Side-chain preferences of a minibinder against 4-hydroxyphenylpyruvate dioxygenase

The site on 4-hydroxyphenylpyruvate dioxygenase mixes nonpolar side chains with histidines and charged groups, so a binder must cover greasy surface without leaving polar atoms cut off from water and from partners. Here a 74-residue minibinder is varied, and each trial is compared with the running best. All structures and outcomes are computed by a structure prediction model, not measured, and real binding may differ.

Target sequence: MNITNIDHIGIAVINLEKSIKFYEEVLGLKCCKIEEVKDQKARTAFFQIGESKIELLESTDEDGPIGKFIAKRGEGIHHIALKSRNLEESLAELKSKSVKLIDESPRKGADGMDIAFIHPKSANGVLIEMCN

Starting binder sequence: GRKPVTLEFKSKAAMEALFRLYQKDEEAGKAYLRSQGVQTDKEIEETIMLIIILMYLSPAGNEIVKINVYVEEQ

Co-folded model of the target and the binder:
């Protein structure tokens, strides 16, 4: 199962600036980037921690997918991304173990890298992204 | 045991359109999902929640979006 590290944890937040303040002033972390993804109606703040990132996700529109996530579940972990050295081998092994998958084969992610999703029913209600 | 139901959308925009239908006319959205094999209210809510998450995670460049949804027997 070729998992090497947590690539990132996405966390849905109501107020990006307030949450950035907590991570910087209370946890002592440094926000390295803020991006707006207009197609997703989202702003994202990135905090690098070793080989992993925390990604704070704020909706710019209540009707955007992050806004709808918060409306149904509140603030909290949206997804966890696990880096795999060989995504096809990881998926084949998960299938052989009858793990519930959203994706039977890799799809392209936002940066053109291959990704696939483990269904939340297999992972305690958390959506797991497998990426390489 | 659980069985998969595969929802296939012609595009990410089509998946978003189902979500928007559900927002505006919940019964029409439920009827569509029931026609696809997602029948109980609990299964429908879980499917809508999954679609919400995937609306964020799916890139705009995917033409066909397929997702497996696991339904309870009975």
């Amino acid at each position: 199962m070729n998992i090497t590290n947590i690539d990132h944890i996405g966390i849905a937040v109501i107020n990006l600036e307030k949450s950035i303040k907590f991570y910087e002033e209370v946890l002592g972390l440094k926000c390295c980037k803020i991006e707006e993804v207009k197609d997703q109606k989202a702003r994202t703040a990135f905090f690098q921690i070793g080989e992993s990132k925390i990604e704070l996700l704020e909706s710019t529109d209540e009707d955007g997918p992050i806004g709808k996530f918060i409306a149904k579940r509140g603030e909290g972990i949206h997804h966890i991304a696990l880096k795999s050295r060989n995504l096809e081998e990881s998926l084949a092994e998960l299938k052989s173990k009858s793990v519930k998958l959203i994706d039977e084969s890799p799809r392209k992610g936002a940066d053109g890298m291959d990704i696939a999703f483990i269904h939340p029913k297999s992972a305690n209600g958390v959506l797991i992204e497998m990426c390489n | 045991g659980r069985k998969p139901v595969t929802l296939e959308f012609k595009s990410k925009a089509a998946m978003e359109a189902l979500f928007r239908l559900y927002q505006k006319d919940e019964e029409a959205g439920k009827a569509y999902l029931r026609s696809q094999g997602v029948q109980t209210d609990k299964e429908i809510e879980e499917t809508i929640m999954l679609i919400i998450i995937l609306m964020y995670l799916s890139p705009a460049g995917n033409e066909i979006v397929k997702i497996n949804v696991y339904v309870e027997e009975q």

The binder meets the site mainly through its third helix and second strand. Replacements always refer to the binder, and target residues are identified as such.

Trial 1 makes the replacement Y56E in the third helix, where tyrosine sits among target Q40, A42, L57, P65, I66 and H78. The modelled interface deteriorates, and the binder can no longer be placed with confidence. A short, charged side chain probably suits this largely nonpolar pocket poorly.

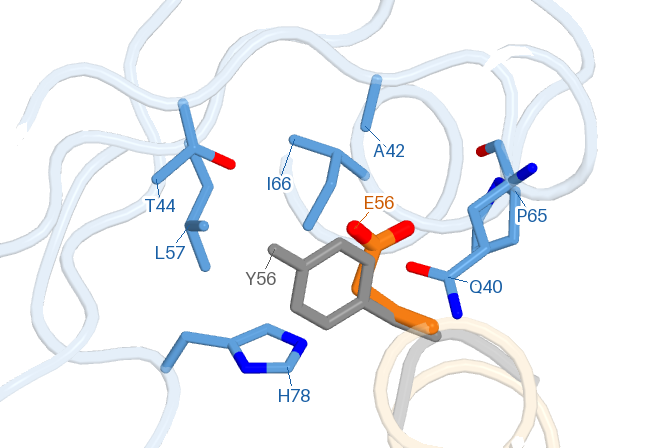
Y56E is shown with the old side chain in gray, the new one in orange and target residues, including Q40, L57 and H78, in blue. In every panel, a dashed line is a polar contact in that particular model; the text goes by what most predictions agree on, which may be fewer bonds.

Trial 2 tests R20Q+L57R+I67Q. Binder R20 in the first helix hydrogen-bonds to the backbone of target D63, binder L57 in the third helix touches target H78, H79 and F117, and binder I67 in the second strand meets target I102. The modelled interface deteriorates, leaving no reliable pose. Making two nonpolar positions polar is a plausible cause, though no replacement is isolated.

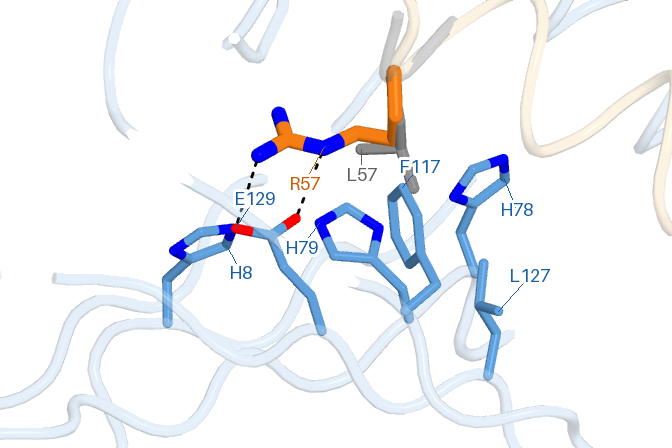
L57R is shown with target H78, H79, F117 and E129.

Trial 3, Y56F+A60P, removes the hydroxyl of the pocket tyrosine and changes a loop alanine that only grazes target D39. The modelled interface deteriorates and the binder's placement becomes uncertain. Either the missing hydroxyl or proline's constraint on the loop could be responsible.

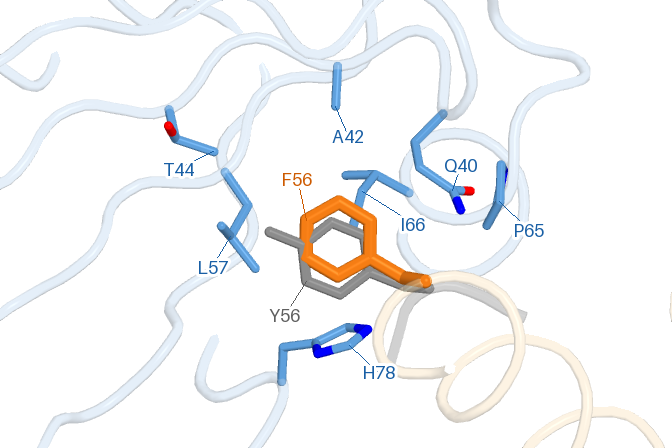
Y56F is shown among target Q40, T44, L57 and H78.

Trial 4, K3V+Y56F, pairs the same pocket change with one at a first-strand lysine that has no lasting target contact. The modelled interface is essentially unchanged, and the starting design remains the running best. Phenylalanine keeps the tyrosine's neighbors, suggesting that the hydroxyl is dispensable and that proline was the liability in trial 3.

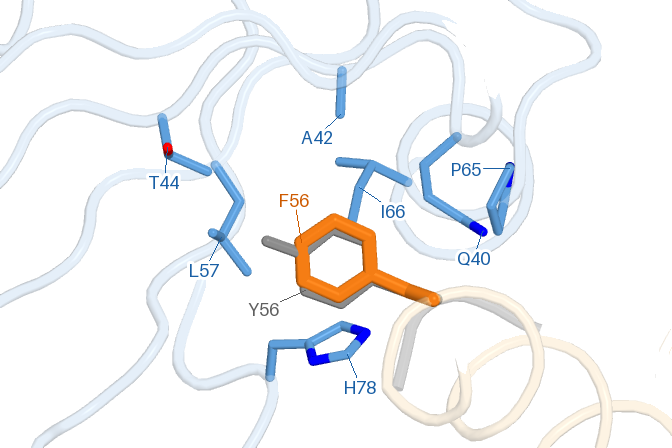
Y56F is shown with target A42, P65, I66 and H78.

Trial 5 introduces R2E in the first strand, where arginine lies against target K100 and K121, close to the latter's positive charge. The modelled interface improves greatly, and R2E is carried forward. Glutamate forms salt bridges with both lysines, so the gain likely comes from turning repulsion into attraction. Binder N68 also gains a backbone hydrogen bond with target I102.

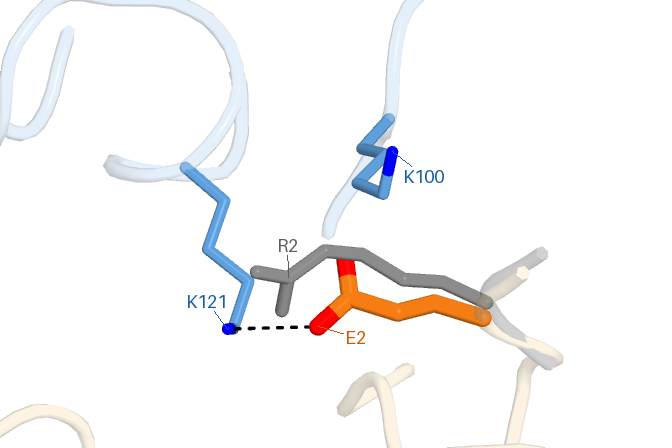
R2E is shown beside target K100 and K121.

Trial 6 is K12R+Y70L. The first-helix lysine brushes target Q40, while the second-strand tyrosine rests on target K100, H119 and K121 and hydrogen-bonds to the backbone of target L101. A sharp deterioration of the modelled interface follows. Arginine gains a salt bridge with target D39, but leucine loses the hydrogen bond and binder E2 parts from target K100. These losses may outweigh the new charge pair.

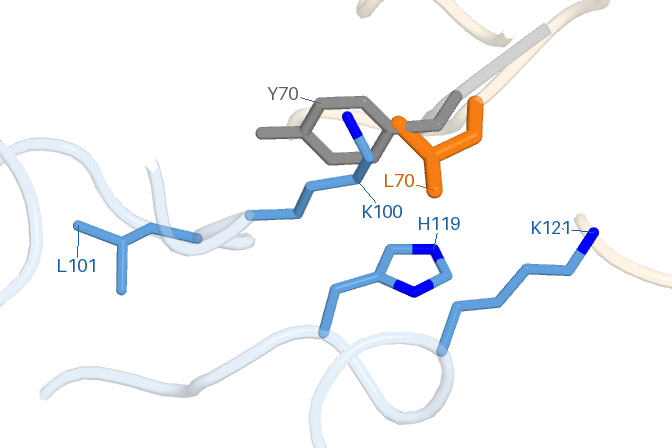
Y70L is shown with target K100, L101, H119 and K121.

Trial 7, M49F+Y56F+Y70W, changes both of these interface tyrosines and a third-helix methionine lying across target F69, K72 and R73. The modelled interface deteriorates. Binder F49 keeps the methionine's partners, but binder F56 loses contact with target P65 and the hydrogen bond that tyrosine makes to target T44 in the running best. Tryptophan lacks the bond to target L101, a loss shared with trial 6 and a possible cause.

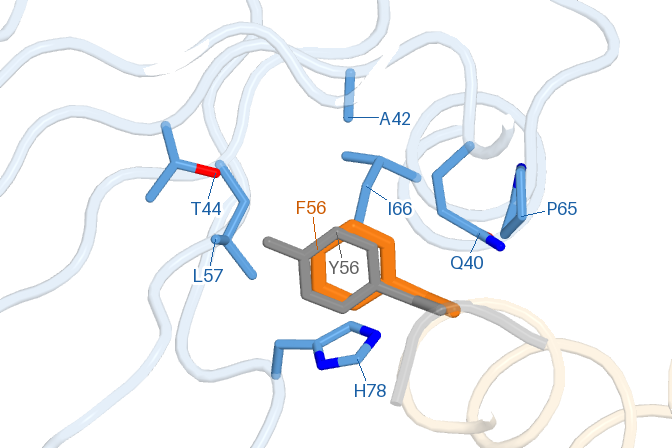
Y56F is shown near target T44, L57, P65 and H78.

In trial 8, E2Y+L57H replaces the glutamate paired with target K100 and K121 and the leucine against target H79 and F117. The modelled interface deteriorates severely, with no dependable pose. Tyrosine cannot supply the salt bridges and histidine is more polar than leucine, so both may contribute.

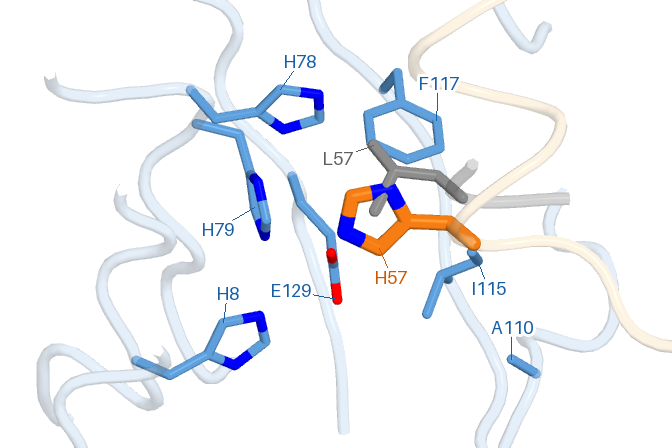
L57H is shown among target H78, H79, F117 and E129.

Trial 9 tests P59H+N68V. The loop proline touches target G109, and the second-strand asparagine hydrogen-bonds to target E104 and the backbones of target L101 and I102. The modelled interface deteriorates markedly. Histidine gains a backbone bond with target K108, while valine retains only the contacts with target I102. Losing asparagine's side-chain bonds, and perhaps proline's rigidity, could explain the decline.

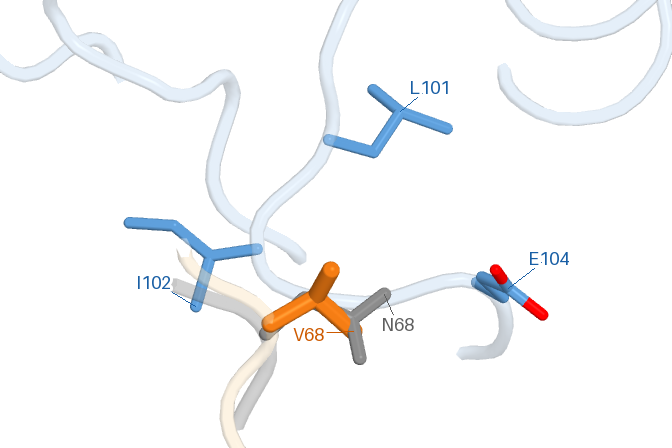
N68V is shown alongside target L101, I102 and E104.

Trial 10, Q23E+I52E+Y56F, alters a first-helix glutamine that skims target K68, a third-helix isoleucine against target K68, F69 and K72, and the pocket tyrosine. Together they make the modelled interface deteriorate steeply. Binder E23 forms a salt bridge with target K68, but binder E52 loses touch with target F69 and K72, and binder E45 loses its bridge to the latter. The lost packing is a likely cost.

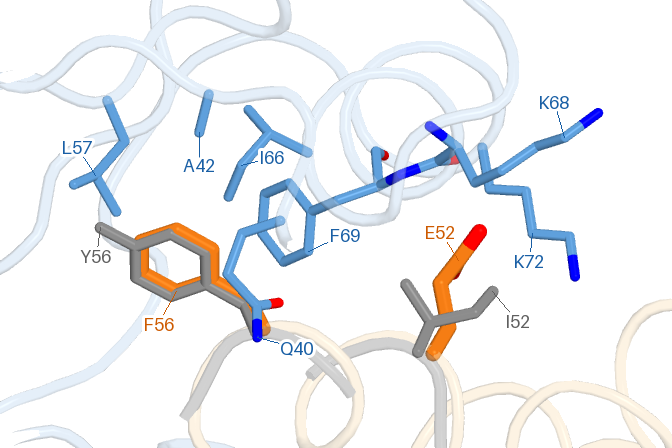
Y56F and I52E are shown with target Q40, L57, K68, F69 and K72.

Trial 11 applies I52K+L57I+I67W to nonpolar residues whose target partners include F69, F117 and I102, respectively. The modelled interface deteriorates greatly, and no trustworthy arrangement emerges. A lysine among target lysines may be repelled, and the other side chains may fit badly, but their effects cannot be separated.

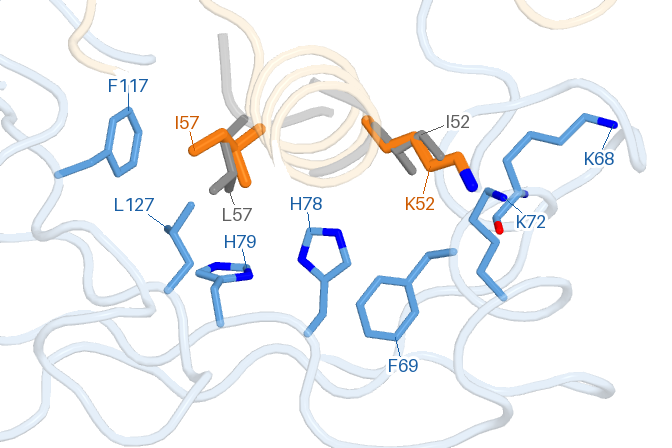
L57I and I52K are shown near target K68, F69, K72, H79 and F117, with the variant laid onto the earlier design's pose.

Trial 12 makes L57W alone, at the leucine touching target H79 and F117. The deterioration of the modelled interface is large. Tryptophan additionally reaches target H78, I115 and L127, yet neighboring binder Y56 loses its contacts with target A42, T44 and P65. The bulky ring appears to gain surface by unseating the tyrosine from its pocket.

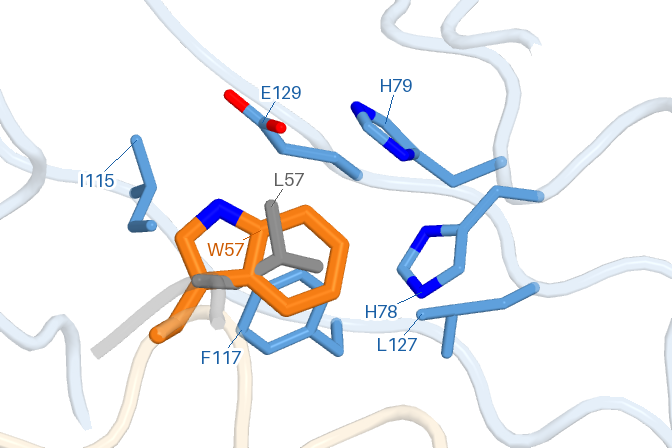
L57W is shown among target H78, H79, I115, F117 and L127.

Trial 13, E45Q, neutralizes a third-helix glutamate that forms a salt bridge with target K72. The modelled interface deteriorates. Glutamine is similar in size but makes no persistent target contact, which suggests that the charge is what matters here.

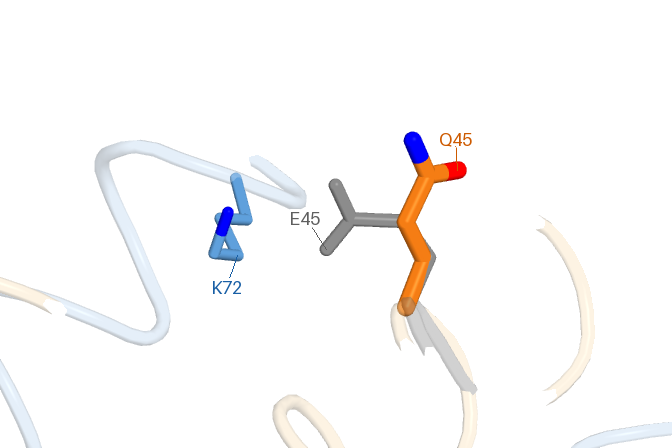
E45Q is shown beside target K72.

Trial 14 tests Q23E by itself, at the glutamine in marginal contact with target K68. The modelled interface improves, and Q23E joins R2E in the running best. The salt bridge to that lysine reappears and probably accounts for the gain. The decline in trial 10 therefore seems to come from the accompanying replacements.

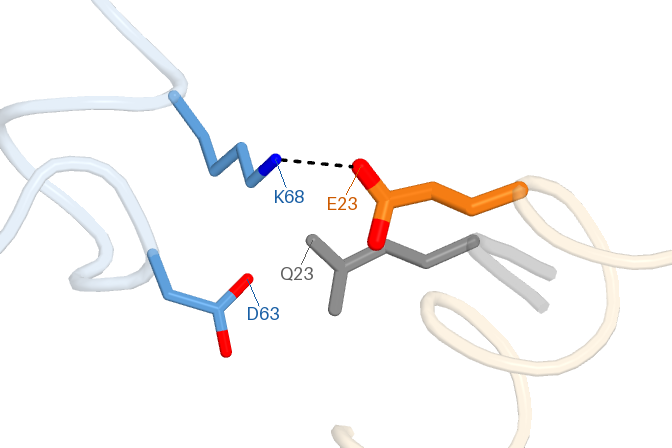
Q23E is shown with target D63 and K68.

Trial 15 makes M49F+I53Q+Y56F along the third helix. The methionine covers target F69, K72 and R73, the isoleucine meets target F69, H78 and L127, and the tyrosine occupies its pocket. The modelled interface improves, so all three replacements are kept. Each new side chain retains its predecessor's neighbors, and glutamine adds a hydrogen bond to the backbone of target H78. That bond may help offset the loss of the bridge between binder E45 and target K72, although its contribution is not isolated.

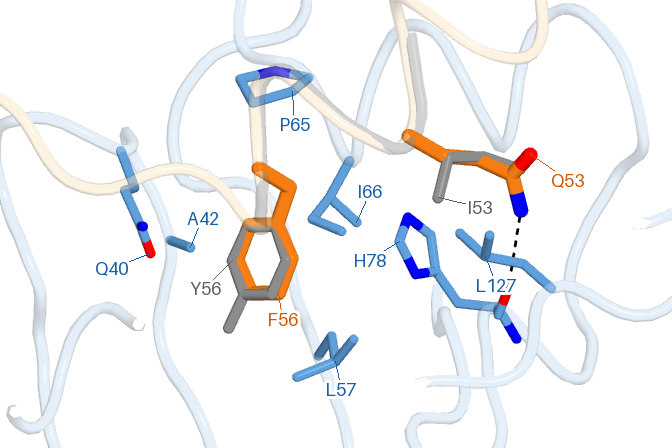
Y56F and I53Q are shown with target Q40, P65, H78 and L127.

Trial 16 isolates I52E, at the isoleucine lying against target K68, F69 and K72. Here the modelled interface deteriorates. Glutamate touches target P65 and K68 and hydrogen-bonds to the backbone of target F69, but gives up the packing against target F69 and K72. Despite the nearby positive charges, this position seems to need a nonpolar group, consistent with trials 10 and 11.

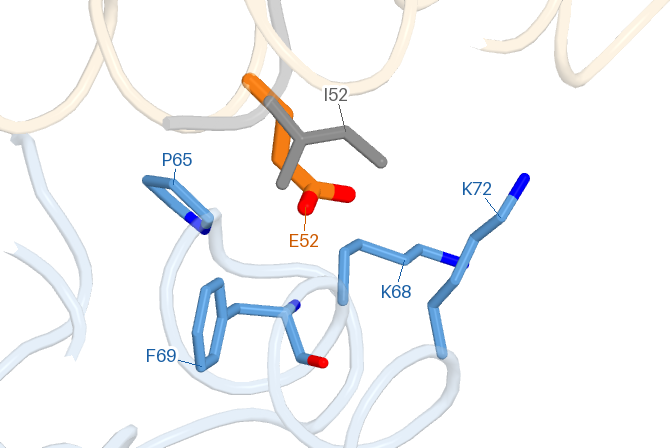
I52E is shown among target P65, K68, F69 and K72.

Trial 17, F56W+S58L, enlarges the ring against target Q40, L57, P65, I66 and H78 and replaces a loop serine hydrogen-bonded to target R107. The modelled interface improves, and the pair enters the running best. Tryptophan extends to target A42 and T44, while leucine trades the hydrogen bond for contact with target R107 and F117. Fuller packing at either position could explain the gain.

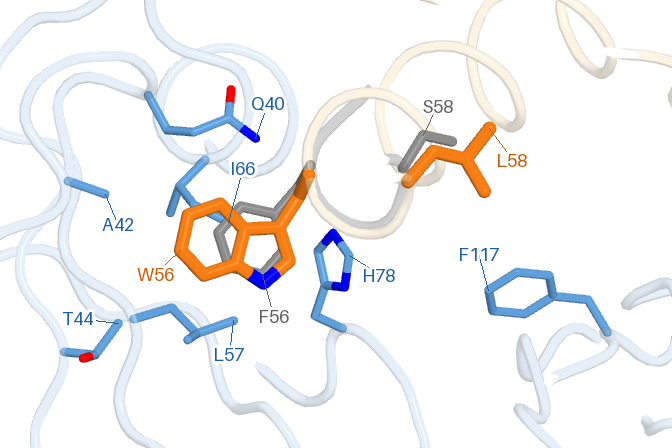
F56W and S58L are shown with target A42, T44, H78 and F117.

Trial 18, W56V+K66Y, changes the pocket tryptophan and a second-strand lysine whose backbone hydrogen-bonds to target R107. The modelled interface deteriorates sharply, and the binder has no well-defined placement. Valine is probably too small to fill the pocket, though K66Y may share the blame.

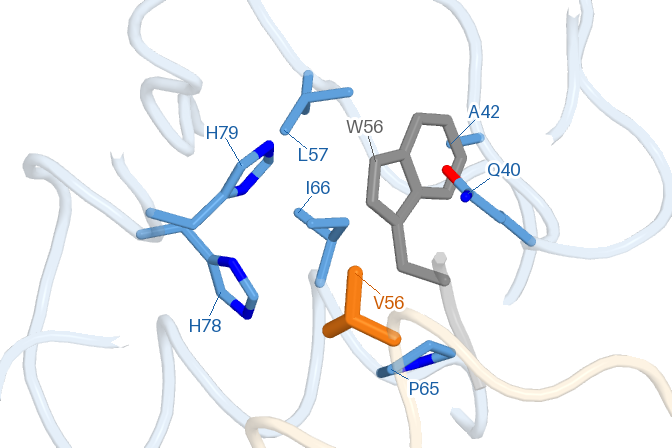
W56V is shown among target Q40, A42, L57, I66 and H78.

The overall best is the design from trial 17, which differs from the start by R2E+Q23E+M49F+I53Q+Y56W+S58L. Its interface is predicted with confidence and is greatly improved over the starting one.

Final binder sequence: GEKPVTLEFKSKAAMEALFRLYEKDEEAGKAYLRSQGVQTDKEIEETIFLIIQLMWLLPAGNEIVKINVYVEEQ

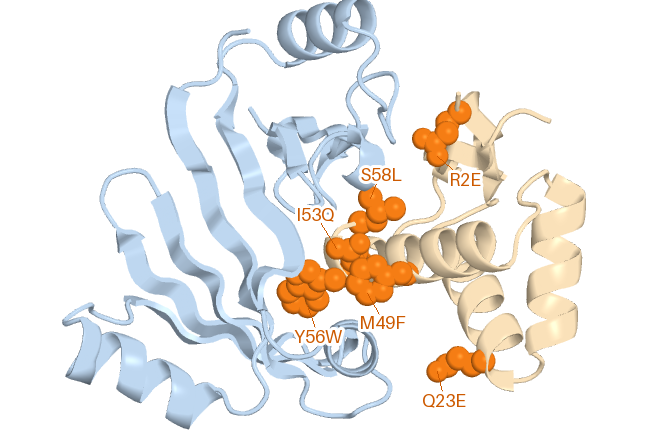
The whole final complex is shown with the target in pale blue, the binder in pale orange and the side chains that differ from the start as orange spheres.

The predictions favor a mostly nonpolar helix at the center of this interface. Binder position 56 needs an aromatic ring in the pocket around target L57, I66 and H78. Leucine suits binder position 57, and isoleucine at binder position 52 covers target F69 and the flanking lysine chains. Binder F49, Q53 and L58 fit around this core, although each is tested only in combination. At the edge, the predictions favor glutamates facing target lysines: binder position 2 toward target K100 and K121, position 23 toward target K68 and, where the bridge forms, position 45 toward target K72. Along the second strand, they appear to favor keeping the side-chain hydrogen bonds of binder N68 and Y70.

In the binder, the predictions disfavor positive charge at position 2, charge at 52, a small or charged residue at 56, and added bulk at 57. Combined replacements also caution against polar residues at 57 and proline at 60. An added contact is not expected to strengthen binding if it disturbs the central packing.